Side-chain replacements in a nanobody directed at a MarR-type protein

The target is an HTH marR-type domain-containing protein from Pseudomonadota.

Target sequence: MHGDDSNGIDYSMLQSRLGYKLRRAQMVYFDVFFEACAQEGITPGLFSILAIIYHNPGLTQTAVSVALDVDRSAMVAAIDKLEGMEVVERRKSKNDRRSYALYLTEQGKAFTERLNRKVVAGEEAFTTFMKDGEKEWLLDLLDRIIRARRDG

Starting nanobody, numbered sequentially along its chain: QVQLQESGGGLVQAGGSLRLSCTTSGRTSSIYILSWFRQAPGEEREFVGAIYRSSGRAYYADSVKGRFTISRDNAKNTFYLQMNSLKTEDTAVYYCAAITLEDGNILKSDIYWGQGTQVTVSS

Predicted starting complex, target first:
């Protein structure tokens, strides 16, 4: 259980803290994301790579690394796994023969779209309690929190 | 990293029961979810069910709900698939797979697979 108070413990001081609420909410969202990925035999990290390549065909491994803040050796291992699953392919870059550009295969596009539909469905099922506009408002607040530390 | 080994497969008559084990070793505390999959010859791998290592909450594919139960014993680093009311359609190689999470960072997730164990359900 990720933080319900059915256990009789008084969380009053903690539940007024943004950091506590954010961590508790993140853990619930991880469950939703992990469940979709587990059903398809893939990790959330690997799915995130597929999602980036899906919208940005032709990126190098280095560019994907930077986009997701993943170290280079971990990215190489991840791309090797995705290539072994036949969902990603490497093609030599015309502008830099020492680098590879990344593309989804046709199987990879279909797989990514299917997995995204499961992730979206899981999120929608989880957030049915939200009133009109609340999701967008929450996303805006979270974005502002993220930017405040980055700019500060 | 994490290593997985399935055991407990074999031949069983329809209507019977069988219990599979997935013994884990290595950095087992990093396992977030353990899943069971199966693959029949000429078919794609099919999700069977999964269990969260910490909480023990489990969930299942519709095709096995009510017949299969997943459990774990964290002290023994072992996960179980109890299969009851077996049907010939359950014949497959069964694999366990572990998804790991490092530092609470979703981008540091990995998946590890076992070698599989054969289950054959005869009519």
């Amino acid at each position: 259980m990720h933080g319900d108070d059915s256990n009789g413990i008084d969380y009053s001081m903690l539940q007024s803290r943004l950091g506590y609420k954010l961590r508790r909410a993140q853990m619930v969202y991880f469950d939703v994301f992990f469940e979709a990925c587990a059903q398809e035999g893939i990790t959330p990290g690997l799915f995130s790579i597929l999602a980036i390549i899906y919208h940005n065909p032709g990126l190098t491994q280095t560019a994907v690394s930077v986009a997701l803040d993943v170290d280079r050796s971990a990215m190489v291992a991840a791309i090797d796994k995705l290539e072994g699953m036949e969902v990603v392919e490497r093609r030599k870059s015309k502008n830099d023969r020492r680098s590879y550009a990344l593309y989804l295969t046709e199987q990879g596009k279909a797989f990514t779209e299917r997995l995204n539909r499961k992730v979206v469905a899981g999120e929608e099922a989880f957030t049915t309690f939200m009133k009109d506009g609340e999701k967008e408002w929450l996303l805006d607040l979270l974005d502002r929190i993220i930017r405040a530390r980055r700019d500060g | 990293q994490v290593q997985l080994q399935e055991s407990g497969g074999g031949l069983v008559q329809a209507g019977g029961s069988l219990r599979l084990s997935c013994t884990t070793s290595g950095r087992t505390s990093s396992i977030y979810i353990l899943s069971w999959f199966r693959q029949a010859p000429g078919e794609e791998r099919e999700f069977v069910g999964a269990i969260y290592r910490s909480s023990g909450r489990a969930y299942y594919a519709d095709s096995v709900k009510g017949r299969f139960t997943i459990s774990r014993d964290n002290a023994k680093n072992t996960f179980y698939l109890q299969m009851n009311s077996l049907k010939t359609e359950d014949t497959a190689v069964y694999y366990c797979a572990a998804i790991t999470l490092e530092d609470g960072n979703i981008l540091k997730s990995d998946i590890y697979w076992g070698q599989g164990t054969q289950v054959t359900v005869s009519s």

All structures and changes in binding described here come from computation, not experiment.

1. Arginine in place of the nanobody's Tyr32, in CDR1, is predicted to be harmless but no improvement. A hydrogen bond to target Asp31 becomes a salt bridge, and either side chain rests against target Phe34. The two apparently do equivalent work, and the starting nanobody remains the current lead.

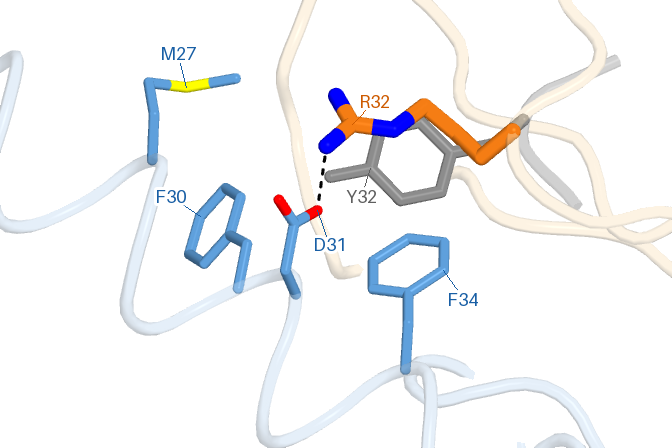
Arginine (orange) in place of Tyr32 (gray), with target Met27, Phe30, Asp31 and Phe34 in blue. Each close-up shows one of several predicted models, with close polar atoms joined by dashes; some don't hold up in repeat predictions, and the text doesn't count them.

2. Tryptophan in place of Gly104, in CDR3, is predicted to be neutral and is not kept. Glycine only grazes target Gln26 and Phe30, whereas the indole lies against Met27 and Phe30. Covering more of this patch seems to bring no net benefit.

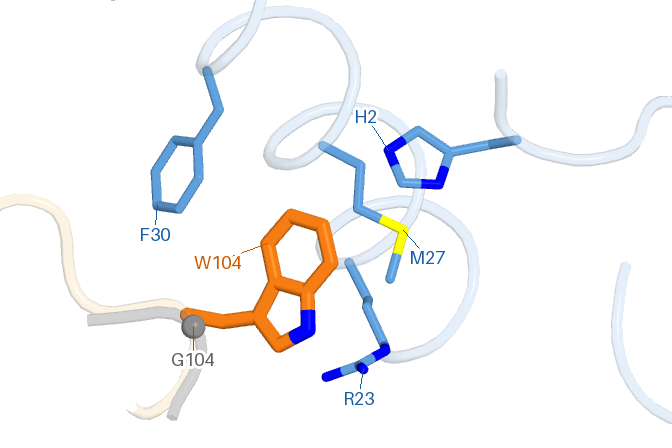
Tryptophan in place of Gly104, near target Arg23, Met27 and Phe30.

3. Isoleucine in place of Gly104, together with histidine in place of Ile106, is predicted to be very harmful. In the current lead, Ile106 sits among target Phe30, Phe33, Phe34 and Pro44, and its backbone hydrogen-bonds to that of Gly45. The new design has no reliable binding pose and is dropped. A polar imidazole may suit this hydrophobic pocket poorly, although either replacement could be responsible.

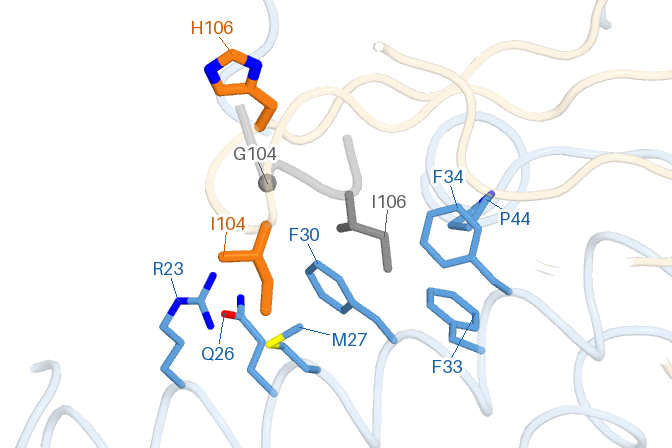
Isoleucine and histidine in place of Gly104 and Ile106, laid onto the earlier pose beside target Phe30, Phe33 and Phe34.

4. Valine in place of Leu34, in CDR1, is predicted to be helpful, and this design becomes the current lead. Neither residue touches the target consistently. Elsewhere, nanobody Tyr59 gains contact with target Gln39, while nanobody Ile33 loses target Phe34. The effect may be indirect, as the contacts do not clearly explain it.

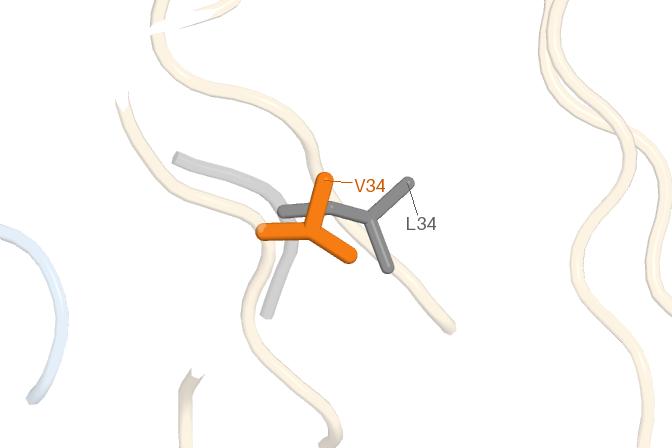
Valine in place of Leu34, with no target residue near enough to draw.

5. With tryptophan in place of Ile106, the predicted effect is severely harmful. Isoleucine fits against target Phe30, Phe33 and Phe34, but the tryptophan design cannot be placed with confidence and is discarded. The indole is probably too bulky to enter the pocket while preserving the backbone hydrogen bond to target Gly45.

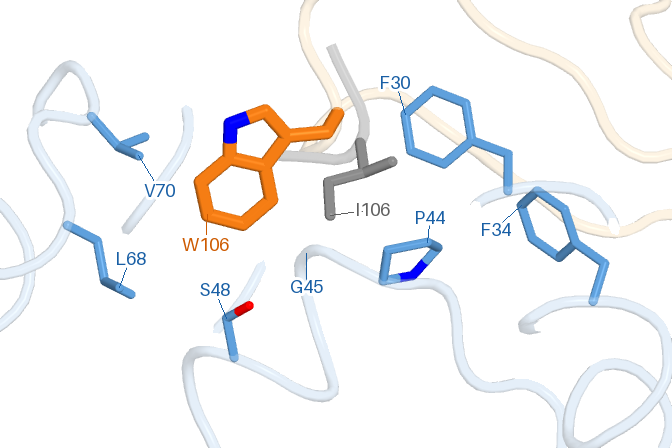
Tryptophan in place of Ile106, near target Phe30, Phe34, Pro44 and Gly45.

6. Lysine in place of Ser109, in CDR3, is predicted to be highly harmful, so serine stays. The serine nestles against target Pro44 and hydrogen-bonds to the backbone of Gly45, whereas with lysine no dependable pose emerges. Such a close approach to the target backbone plausibly leaves little room for a long, charged side chain.

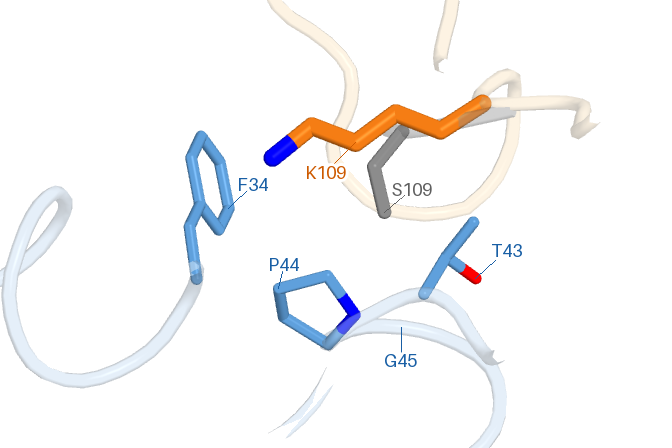
Lysine in place of Ser109, near target Thr43, Pro44 and Gly45.

7. Tyrosine in place of Ile111, in CDR3, is harmless in the prediction, without displacing the current lead. Isoleucine covers Gly41 and Thr43 of a target loop, while tyrosine retains only Thr43. Contacts also shift elsewhere, with nanobody Tyr32 exchanging target Phe34 for Met27, Phe30 and Asp31, and the gains and losses appear to cancel.

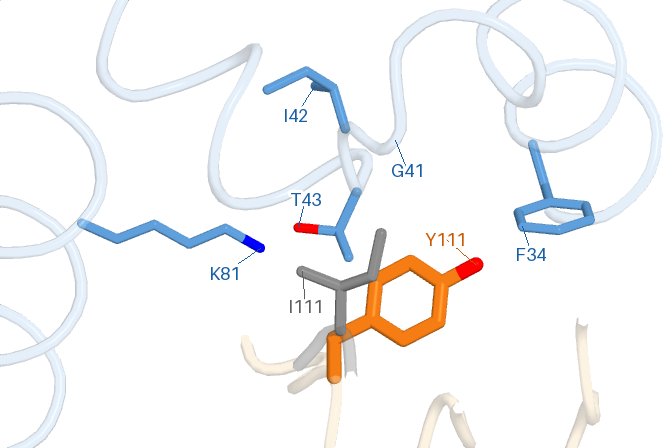
Tyrosine in place of Ile111, near target Gly41, Ile42 and Thr43.

8. Valine in place of Ser35, combined with leucine in place of Ile106, is predicted to be helpful, and both enter the current lead. In CDR1, serine scarcely reaches target Ala38, whereas valine settles against it, giving the alanine's methyl group a nonpolar partner. Leucine preserves the contacts with the target's phenylalanines and Gly45 and also touches Pro44. This design alone cannot apportion the credit.

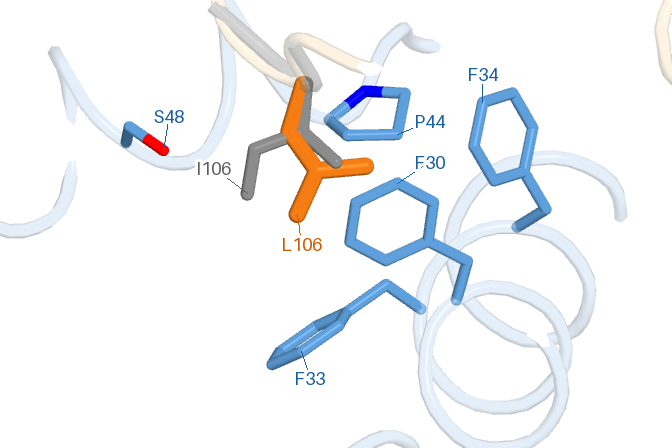
Leucine in place of Ile106, near target Phe30, Phe33, Phe34 and Pro44.

9. Phenylalanine in place of Tyr59, in CDR2, is predicted to be helpful and is carried into the current lead. Both rings lie against target Glu35, so the contacts leave the gain unexplained. One possibility is that the tyrosine hydroxyl gives up water at the interface without adequate compensation.

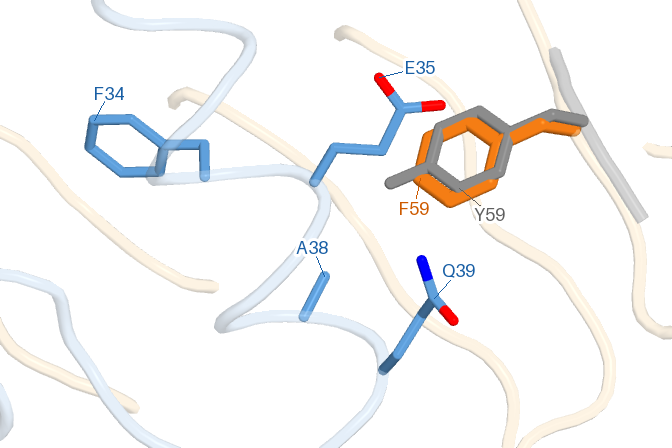
Phenylalanine in place of Tyr59, near target Glu35, Ala38 and Gln39.

10. The pairing of arginine in place of Tyr52 with phenylalanine in place of Leu106 is predicted to be very harmful. In the current lead, CDR2 residue Tyr52 leans on target Asp31 and hydrogen-bonds to its backbone, while Leu106 occupies the hydrophobic pocket. The new design lacks a trustworthy pose and is set aside. Losing the tyrosine, crowding the pocket, or both could account for this.

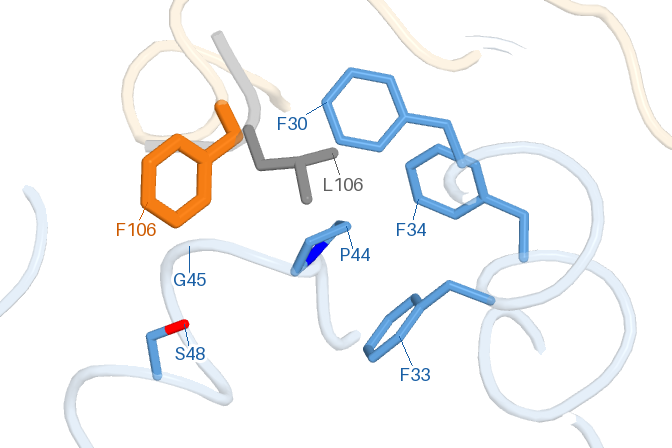
Phenylalanine in place of Leu106, near target Phe30, Phe33, Phe34 and Pro44.

11. Isoleucine in place of Leu106 is predicted to be harmless, and the current lead keeps leucine. Both isomers touch target Phe30, Phe33, Phe34 and Pro44 and maintain the backbone bond to Gly45. Their equivalence suggests that nanobody Val35 supplies the benefit in design 8.

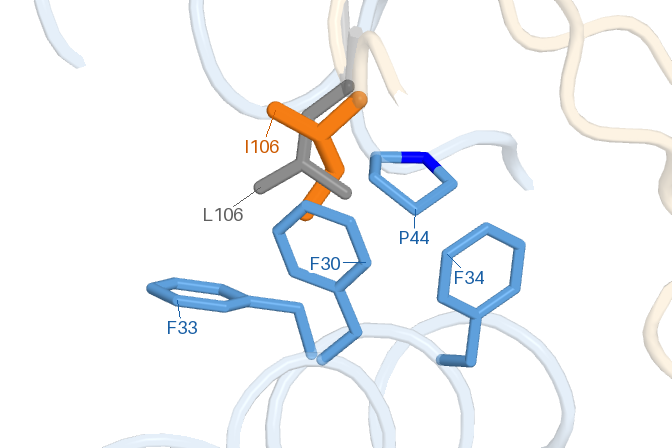
Isoleucine in place of Leu106, near target Phe30, Phe33, Phe34 and Pro44.

12. Asparagine in place of Phe59 and tyrosine in place of Leu106 are together predicted to be strongly harmful, and neither is kept. Asparagine adds a hydrogen bond to target Glu35, and tyrosine retains all of leucine's partners, so the contacts do not account for the decline. An aromatic ring may strain the pocket, though removing the ring at nanobody position 59 could also contribute.

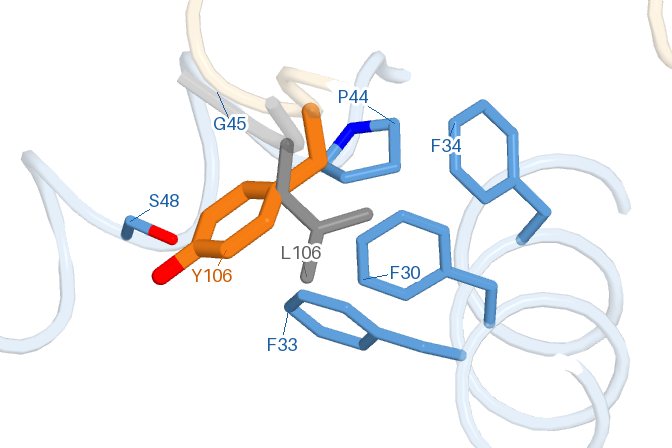
Tyrosine in place of Leu106, near target Phe30, Phe33, Phe34 and Gly45.

13. Tyrosine in place of Phe59, along with tyrosine in place of Asp110, is predicted to be harmful, leaving the current lead unchanged. Tyr59 hydrogen-bonds to the backbone of target Glu35 and touches Gln39, but it reverses a helpful replacement. In CDR3, the salt bridge from Asp110 to target Lys81 gives way to a glancing contact with Thr43. Both replacements may carry a cost.

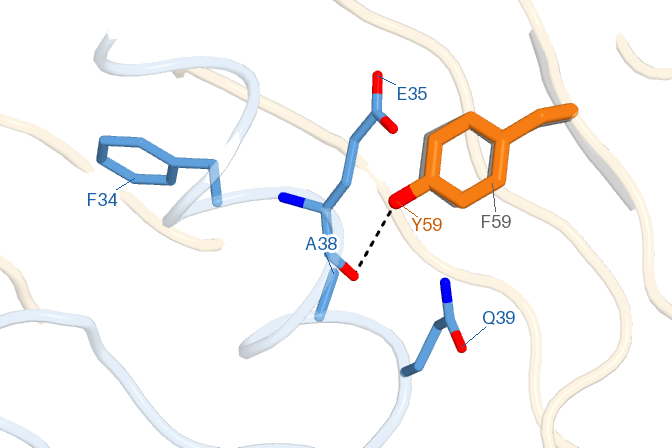
Tyrosine in place of Phe59, near target Glu35, Ala38 and Gln39.

14. For glycine in place of Phe59 with tyrosine in place of Asp110, the predicted effect is harmful, and the design is dropped. Glycine has no side chain to lay against target Glu35, and the salt bridge to target Lys81 again disappears. Because Asp110 is never replaced alone, the value of that charge pair remains an inference.

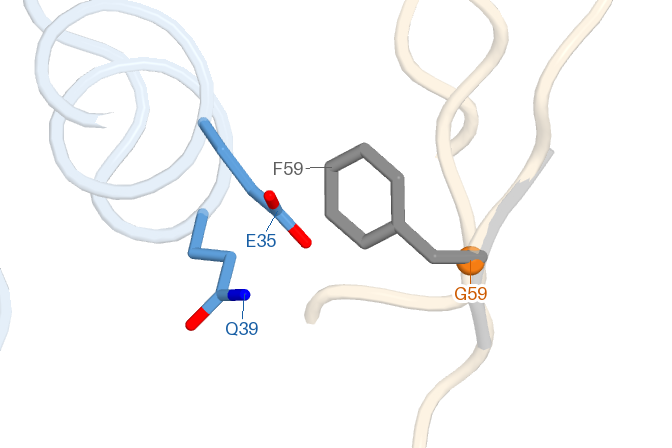
Glycine in place of Phe59, near target Glu35 and Gln39.

15. Tyrosine in place of Ile33, in CDR1, is predicted to be severely harmful and is not adopted. Tyrosine keeps isoleucine's contact with target Ala38, reaches Phe34 and hydrogen-bonds to its backbone, but nanobody Ile99 loses its own contact with Ala38. The larger ring may disturb a close fit around the alanine, outweighing the added bond.

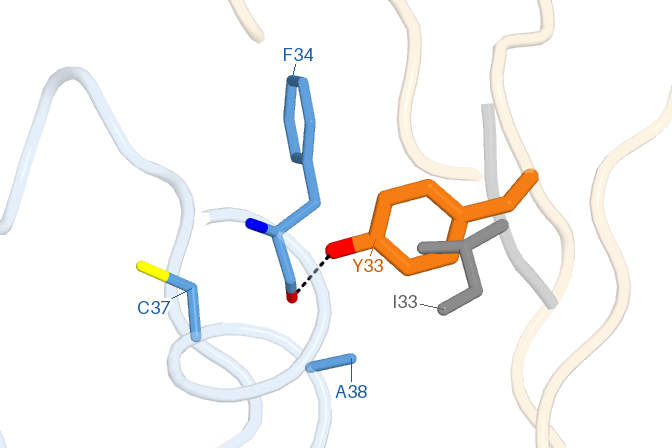
Tyrosine in place of Ile33, near target Phe34, Cys37 and Ala38.

16. Isoleucine in place of Val35 and leucine in place of Ser55 are jointly predicted to be harmful, so the current lead stands. Ile35 still meets target Ala38, but nanobody Ile99 again loses it. In CDR2, residue 55 merely brushes the target, at Met1 and His2 before and Asp31 after. Crowding around Ala38 is a plausible cause, although the two replacements are not separated.

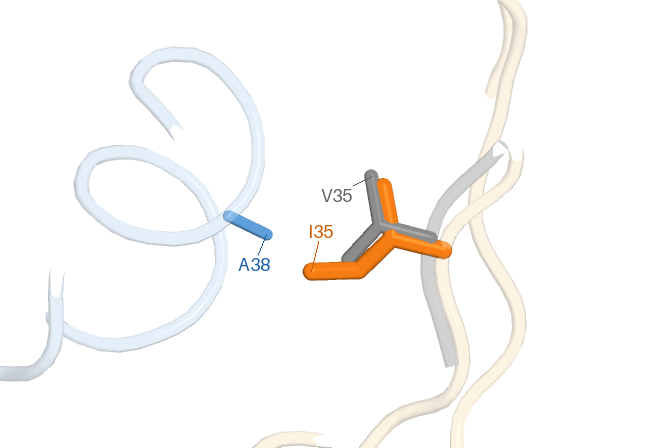
Isoleucine in place of Val35, beside target Ala38.

The best overall is design 9, which carries valine in place of both Leu34 and Ser35, phenylalanine in place of Tyr59, and leucine in place of Ile106. It is predicted to bind far better than the starting nanobody, with moderate confidence in the modelled interface.

Final sequence: QVQLQESGGGLVQAGGSLRLSCTTSGRTSSIYIVVWFRQAPGEEREFVGAIYRSSGRAFYADSVKGRFTISRDNAKNTFYLQMNSLKTEDTAVYYCAAITLEDGNLLKSDIYWGQGTQVTVSS

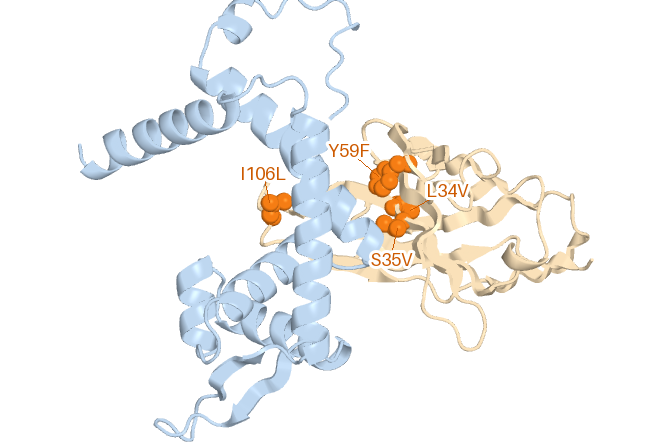
The final complex, with the target pale blue, the nanobody pale orange and the replaced side chains as orange spheres.

Against this target, the predictions favor hydrophobic side chains of closely matched size. Nanobody position 106 is best served by leucine or isoleucine, seated among target Phe30, Phe33, Phe34 and Pro44 with a backbone hydrogen bond to Gly45. Nanobody Ile33, Val35 and Ile99 surround target Ala38, while Phe59 lies on target Glu35, and valine is favored at nanobody position 34 despite making no steady contact. Polar interactions border this core: nanobody Tyr32, Tyr52 and Arg57 engage the target's acidic Asp31 and Glu35 patch, the small Ser109 bonds to target Gly45, and Asp110 pairs with target Lys81.

The predictions argue against aromatic rings at nanobody positions 33 and 106 and a long, charged residue at 109. Less certainly, they also disfavor enlarging Val35 or giving up Asp110. Added contacts or hydrogen bonds do not by themselves improve predicted binding.